Student: A phenylalanine sits on a strand in the middle of this site, on a DUF4262 domain-containing protein from Mycobacteriales. Facing it is a minibinder of 94 residues.

The target is: MNTADPYRDTRRLIDTHGWAVIGVFPTCAEDGPPFSYTVGLTDRGLPELAIYGLPPQTAGGVLNVAARHAVDNGELPCGQPITGLLAGGLPVVAVAMEDTDDLTTVRGLYGVVLAAQQIVWPDSQGRMPWEDWNLGTAQPLLGGQPT

The starting binder is: LHKGILDIEQPKKGPPVITDKEIEEIIKEVKEELKDKKIDIELETEGDIRRVYFTGEDEETGNQVLIKLLEKLKKTIQKNTGGKPNYPIKYIFV

Predicted starting complex, target first:
């Protein structure tokens, strides 16, 4: 009887911290990159945030800063460069997610994914996946068209 | 203090992708590699879920514990399954 509340620890984090960060680490590279996402921003009427292809500690740090910003200032602007989340002044871009199948804990807790944004990061030269990018397999685009 | 939870779901059918003994050996290795830090790592079984609770003295240490656990668990799961199908490891920082 170990499944009475599979979301117990996630719910506790949401209650005490405002959101949880879930990481997913694949054990077969052919099934895509590691990814992380927030759970709990939905309670505040905000999109959940997801990020793909970064090491766990980097992903967690970016999501926590981005989530804090969204809580303090409102939903992240889509399609605009956002600095202060990555080292070295590198920007990210938030894109509304169209494919939210990966956000299974959000769906499990709320019954649906009402809204989500993917935080898209650039290569070391500031190039985004929709530009002259050679890292597309490391970071899928799960939203609409890039600007 | 920085805490986290890491889950491995065993397949409903067939042999486990990783045994409790293998997980305990990995925990021992991580504790030895980080013996100069204050950490705690415990395995708990919840049905088909193998849940590893871990604590680091600070955020950097907790991240080190997580990274070491993920890489060692991945390597052992890949060895045991031949690398297919994908058995992702889920984790939460608390």
């Amino acid at each position: 009887m170990n499944t009475a509340d599979p979301y117990r620890d996630t719910r506790r984090l949401i209650d005490t911290h405002g959101w949880a960060v879930i990481g997913v680490f694949p054990t077969c590279a052919e099934d895509g990159p590691p990814f992380s996402y927030t759970v709990g921003l939905t309670d505040r009427g905000l999109p959940e945030l997801a990020i793909y292809g970064l090491p766990p500690q980097t992903a967690g740090g970016v999501l926590n800063v981005a989530a804090r910003h969204a809580v303090d200032n409102g939903e992240l602007p889509c399609g605009q460069p956002i600095t202060g989340l990555l080292a070295g002044g590198l920007p990210v871009v938030a894109v509304a997610m169209e494919d939210t199948d990966d956000l299974t804990t959000v769906r499990g807790l709320y019954g649906v994914v009402l809204a989500a944004q993917q935080i898209v990061w650039p290569d070391s030269q500031g190039r985004m996946p929709w530009e002259d990018w050679n890292l597309g397999t490391a970071q899928p685009l799960l939203g609409g068209q890039p600007t | 203090l920085h805490k986290g939870i890491l889950d491995i779901e065993q397949p409903k059918k067939g042999p486990p992708v990783i045994t409790d003994k293998e997980i305990e050996e990995i925990i021992k290795e991580v504790k030895e590699e980080l013996k100069d830090k204050k950490i705690d790592i415990e395995l708990e079984t919840e049905g088909d879920i193998r849940r590893v609770y871990f604590t680091g003295e600070d955020e950097e240490t907790g991240n080190q514990v997580l990274i070491k656990l993920l890489e060692k668990l991945k390597k052992t799961i890949q060895k045991n399954t031949g690398g297919k199908p994908n058995y992702p490891i889920k984790y939460i920082f608390v």

How do they meet?

Tutor: That residue is the target's Phe25. The binder's fourth strand pairs with the backbone there and at target Gly23, while its second helix lies across target Phe25, Thr27, Pro56 and Gln57. These structures, and every gain, loss or lack of effect we discuss, are computed rather than measured. Each trial makes substitutions in the best binder so far, the parent sequence, and is compared with it.

Student: What happens with Gly83 to Glu and Lys90 to Leu?

Tutor: The pair is predicted to weaken binding and is dropped. Lys90, on the binder's fourth strand, hydrogen-bonds to target Thr104, which leucine's side chain cannot do. Loop position 83 only grazes target Cys28 either way. The lost bond is a plausible cause, though neither substitution is tested alone.

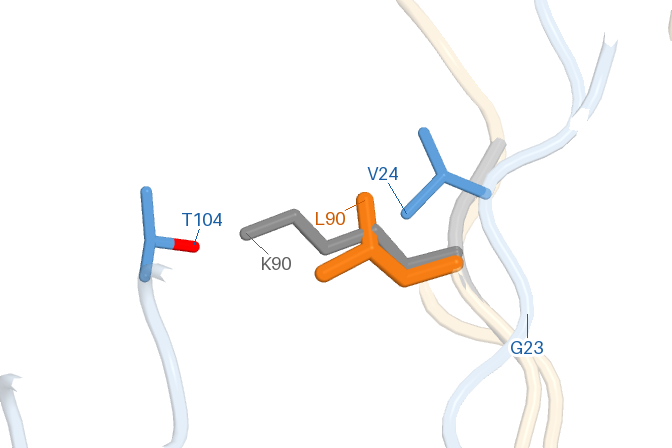
Lys90 to Leu near target Gly23, Val24 and Thr104, with the old side chain gray, the new one orange and target residues blue. Here and below, any dashes link polar atoms that lie close in one sampled model; only those that persist from model to model count as bonds in the text.

Student: And Pro88 to Val with Ile92 to Glu?

Tutor: This too is predicted to weaken binding. In the binder's loop, Val88 rests against target Val24 and Pro26, but nearby Asn86 loses several contacts. On the strand, Glu92 still meets target Ile22 and adds a hydrogen bond to target Thr10. A charge beside that hydrophobic isoleucine may be costly, as may losing proline's rigidity.

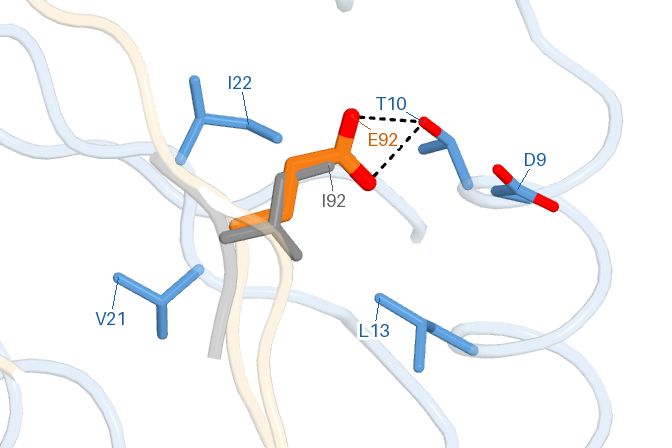
Ile92 to Glu among target Asp9, Thr10, Leu13, Val21 and Ile22.

Student: What about Lys74 to His?

Tutor: Binding is predicted to weaken, so the starting design remains the parent sequence. Both side chains reach from the second helix to target Phe25 and Thr27, and the contacts do not explain the difference.

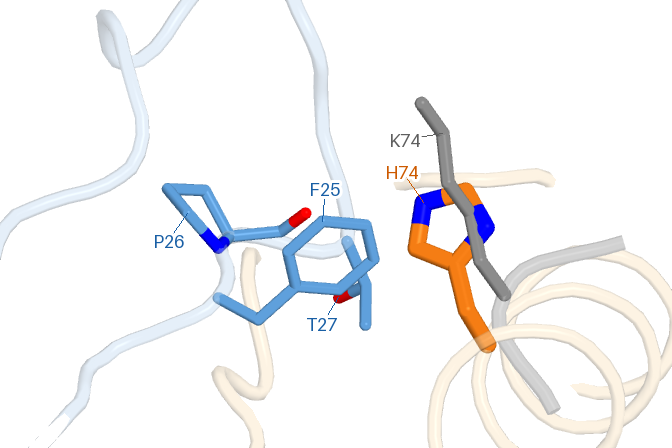
Lys74 to His beside target Phe25, Pro26 and Thr27.

Student: How does Gly47 to Gln fare?

Tutor: It is predicted to strengthen binding and enters the parent sequence. Neither residue makes a lasting target contact from this loop. Elsewhere, binder Pro85 settles against target Cys28 and Glu30 while binder Asn86 loses contacts, so the reason is unclear.

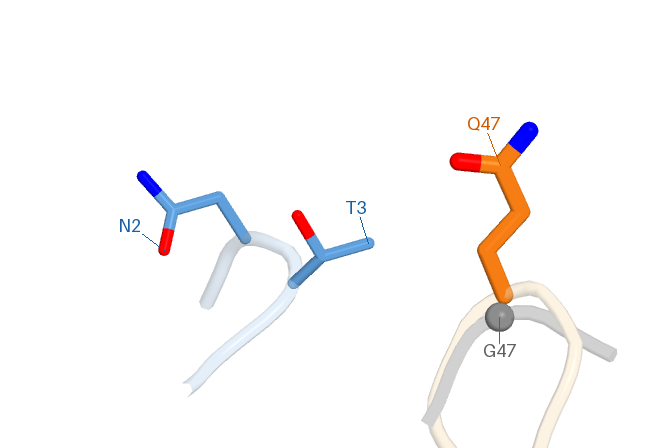
Gly47 to Gln near target Asn2 and Thr3.

Student: What follows from Leu70 to Met with Ile89 to Trp?

Tutor: They are predicted to weaken binding greatly, and both are discarded. In the parent sequence, helix residue Leu70 touches target Phe25 and Pro56, while Ile89 pairs with the backbone of target Phe25 and lies against it and Thr27. The variant cannot be placed reliably on the target. Tryptophan may be too bulky here, but methionine could share the blame.

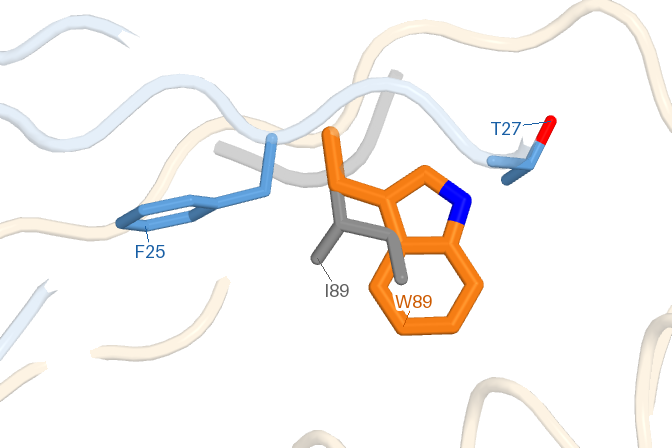
Ile89 to Trp with target Phe25 and Thr27.

Student: And Asp7 to Gln with Asp48 to Asn?

Tutor: Together they are predicted to strengthen binding, and both carry forward. Neither aspartate has a steady target contact. Gln7, on the first strand, hydrogen-bonds to the backbone of target Pro6, and loop residue Asn48 brushes target Ala4. Binder Glu46 and Gln47 also engage the target's N-terminal stretch. Removing negative charge near target Asp5 and Asp9 may ease that approach.

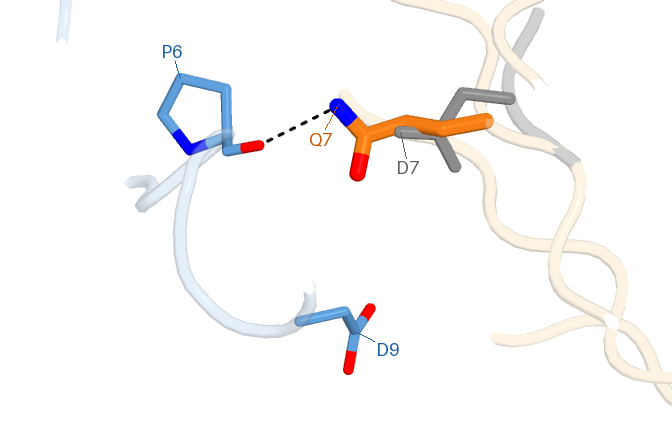
Asp7 to Gln near target Pro6 and Asp9.

Student: What do Glu9 to Pro and Ile89 to Asn do?

Tutor: Binding is predicted to weaken sharply, so neither stays. Binder Asn89 keeps the backbone pairing with target Phe25 but loses isoleucine's contact with target Thr27, and the preceding loop loses hydrogen bonds to that threonine. Binder position 9 gives up only a faint touch on target Pro6, yet proline lacks a backbone NH and could disturb the first strand.

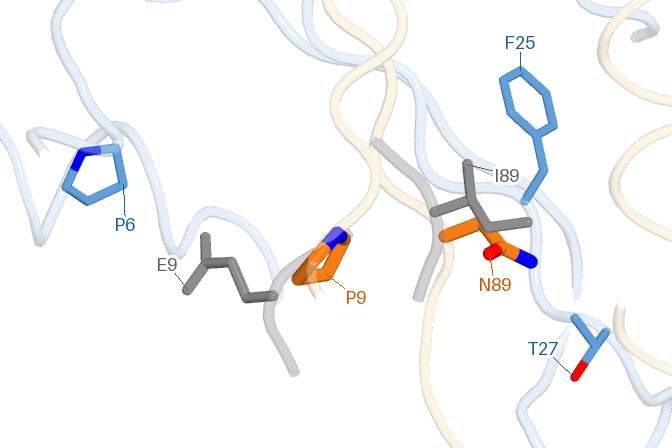
Ile89 to Asn and Glu9 to Pro with target Pro6, Phe25 and Thr27.

Student: How about Pro88 to Ser with Phe93 to Leu?

Tutor: Predicted binding is about the same, and the parent sequence stands. Serine loosens proline's contact with target Val24. Leu93, on the fourth strand, loses target Gly60 but retains both backbone pairing and packing with target Val21, which may be what matters there.

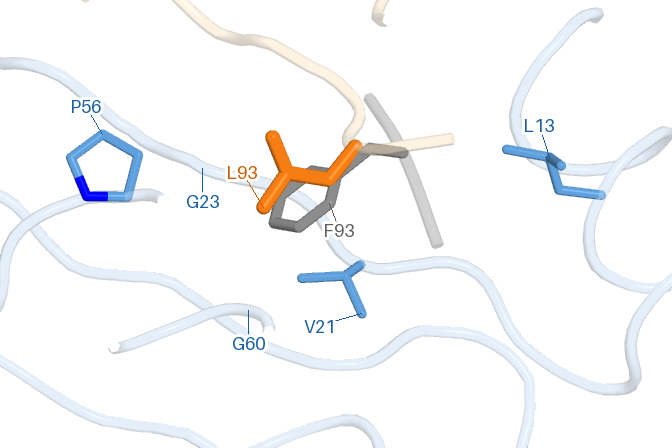
Phe93 to Leu near target Val21, Pro56 and Gly60.

Student: And Ile89 to Val with Phe93 to Trp?

Tutor: Little change in binding is predicted, so neither is adopted. Both preserve their backbone bonds. Trp93 additionally reaches target Pro56, while Val89 loses target Thr27. Asparagine at 89 loses that contact too, so this loss alone is unlikely to explain that trial's large decline.

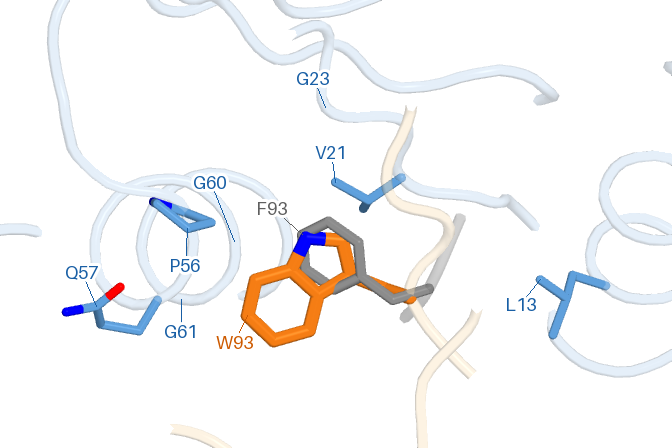
Phe93 to Trp near target Val21, Pro56, Gln57 and Gly60.

Student: What comes of Lys74 to Ile with Val94 to Glu?

Tutor: This pair is predicted to strengthen binding and joins the parent sequence. Position 74 trades the salt bridge it now has with target Asp31 for packing against target Thr27, whose methyl group suits isoleucine. At the binder's C terminus, Glu94 exchanges valine's contacts with target Leu13 and His17 for a salt bridge to target Arg12. Either or both could supply the gain.

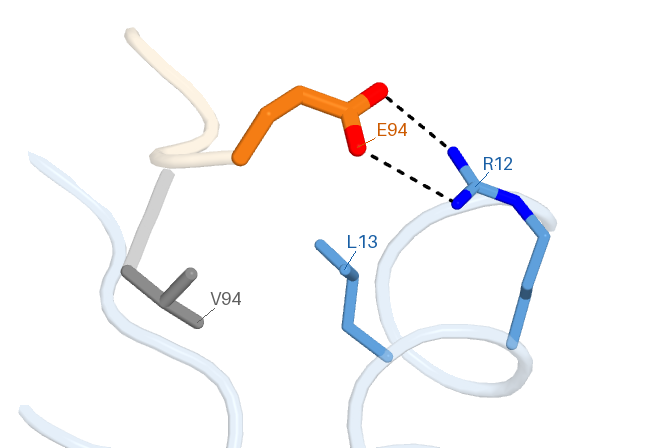
Val94 to Glu near target Arg12 and Leu13, with the old binder laid onto the new pose.

Student: What about Pro85 to Gln with Phe93 to Gln?

Tutor: They leave predicted binding roughly level and are not kept. Loop residue Gln85 only skims target Cys28, where proline sits snugly. Gln93 gives up the ring's contacts with target Ile22, Pro56 and Gly60 but stays paired with target Val21.

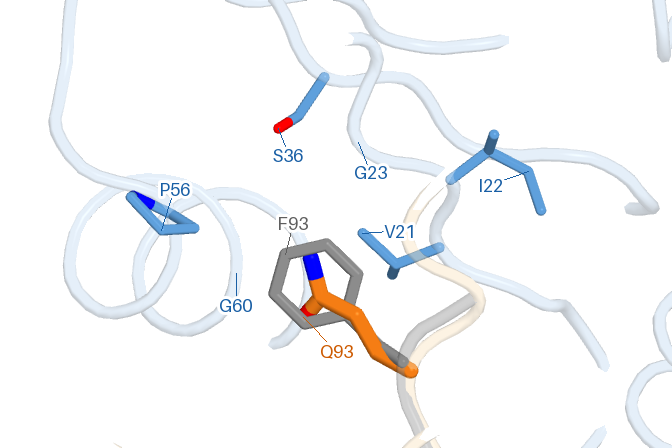
Phe93 to Gln among target Val21, Ile22, Pro56 and Gly60.

Student: And Phe93 to Gln alone?

Tutor: Again binding is predicted to hold steady, and the parent sequence keeps Phe93. The same ring contacts disappear and the backbone bond survives. With the leucine and tryptophan variants, this suggests that the main chain matters more here than the side chain.

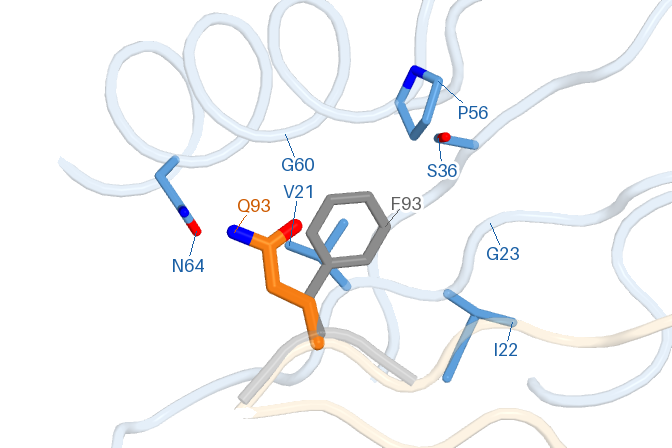
Phe93 to Gln with target Val21, Ile22, Pro56, Gly60 and Asn64.

Student: What happens with Gln47 to Gly and Tyr87 to Thr?

Tutor: No clear shift in binding is predicted, and the parent sequence stays. Glycine loses the hydrogen bond Gln47 now makes to the backbone of target Asn2, and most of its contact with target Ala4. Loop position 87 loses its backbone bond to target Thr27. Glutamine's earlier advantage may depend on context or be masked by the second substitution.

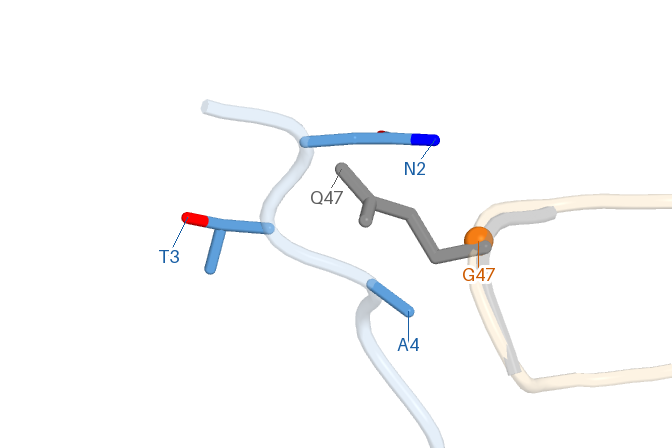
Gln47 to Gly beside target Asn2, Thr3 and Ala4.

Student: How does Glu59 to Lys do?

Tutor: Its predicted effect on binding is neutral, so Glu59 remains. This helix position swaps a hydrogen bond with target Gln57 for packing against it. That partner is uncharged, which may explain why either charge is tolerated.

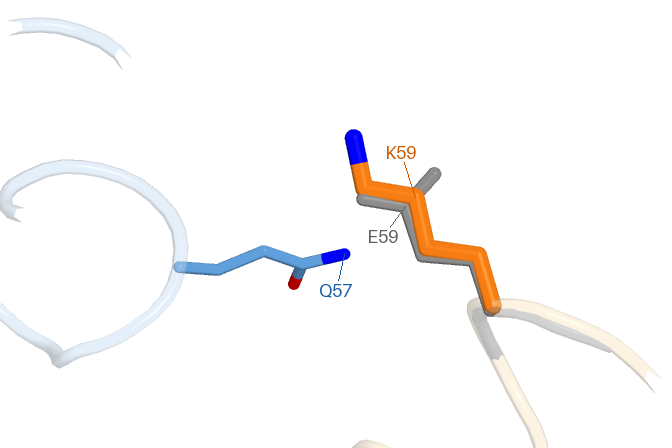
Glu59 to Lys beside target Gln57.

Student: And Ile74 to Asn with Pro88 to Ile?

Tutor: These are predicted to weaken binding and are set aside. Asn74 still meets target Thr27, and Ile88 still meets target Val24, but the binder's helix loses contacts from Ile77 and Gln78 to that threonine. Asparagine is a poor helix former, which could contribute. So could position 88, since both trials placing a beta-branched residue there fare worse.

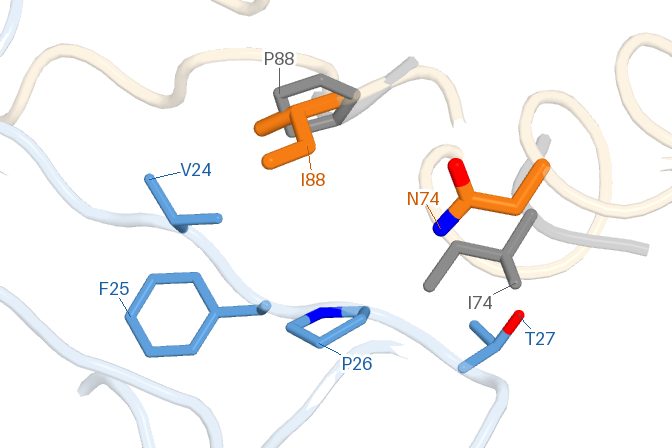
Ile74 to Asn and Pro88 to Ile along target Val24, Phe25, Pro26 and Thr27.

Student: What about Gln7 to Val with Glu44 to Ser?

Tutor: Predicted binding hardly moves, and neither is retained. Val7 loses the hydrogen bond to target Pro6, and Ser44, on the second strand, loses a salt bridge to target Arg8. Both bonds look dispensable, which fits the idea that the earlier gain comes from removing the binder's aspartates.

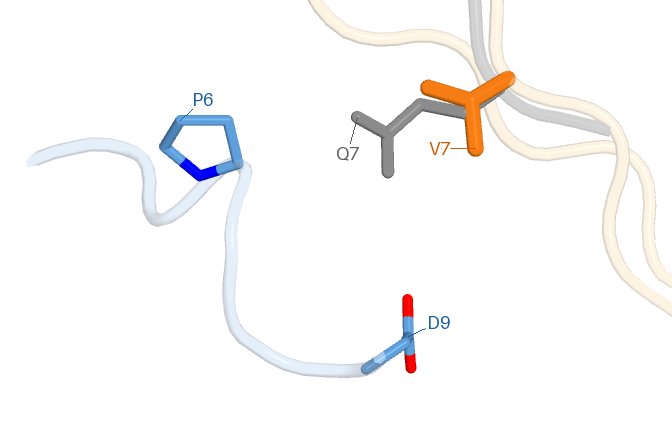
Gln7 to Val near target Pro6 and Asp9.

Student: Which design ranks highest overall?

Tutor: The one combining Gly47 to Gln, Asp7 to Gln, Asp48 to Asn, Lys74 to Ile and Val94 to Glu. Relative to the start, this set is predicted to strengthen binding greatly.

Its sequence is: LHKGILQIEQPKKGPPVITDKEIEEIIKEVKEELKDKKIDIELETEQNIRRVYFTGEDEETGNQVLIKLLEKLIKTIQKNTGGKPNYPIKYIFE

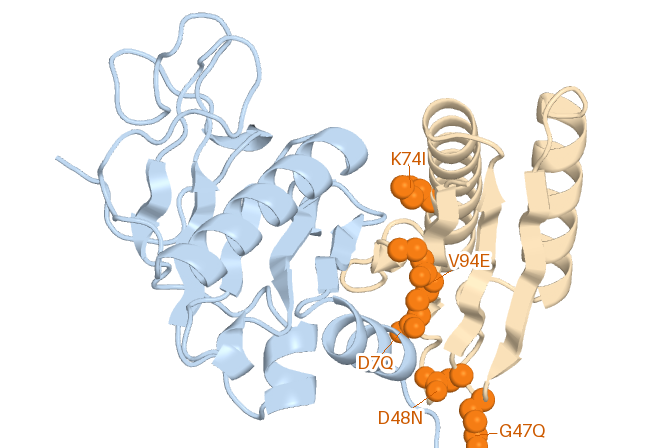
The whole final complex, with the target pale blue, the binder pale orange and side chains that differ from the start as orange spheres.

Student: So what does this target want from a binder?

Tutor: The predictions favor a strand whose positions 89, 91 and 93 pair with the backbone of target Phe25, Gly23 and Val21. They favor a modest hydrophobic side chain at 89, isoleucine or valine, while 93 accepts varied chemistry. The best design keeps lysine at 90, within reach of a target threonine, and isoleucine at 92 against target Ile22. Its helix covers target Phe25 and Thr27 with nonpolar Leu70, Ile74 and Ile77. Around the edges, the predictions favor uncharged residues at binder positions 7 and 48, and glutamate at 94 facing target Arg12.

They disfavor histidine at binder position 74. On the less certain evidence of paired substitutions, they also argue against tryptophan or asparagine at 89, proline at 9, leucine at 90, glutamate at 92, asparagine at 74 and beta-branched residues at 88.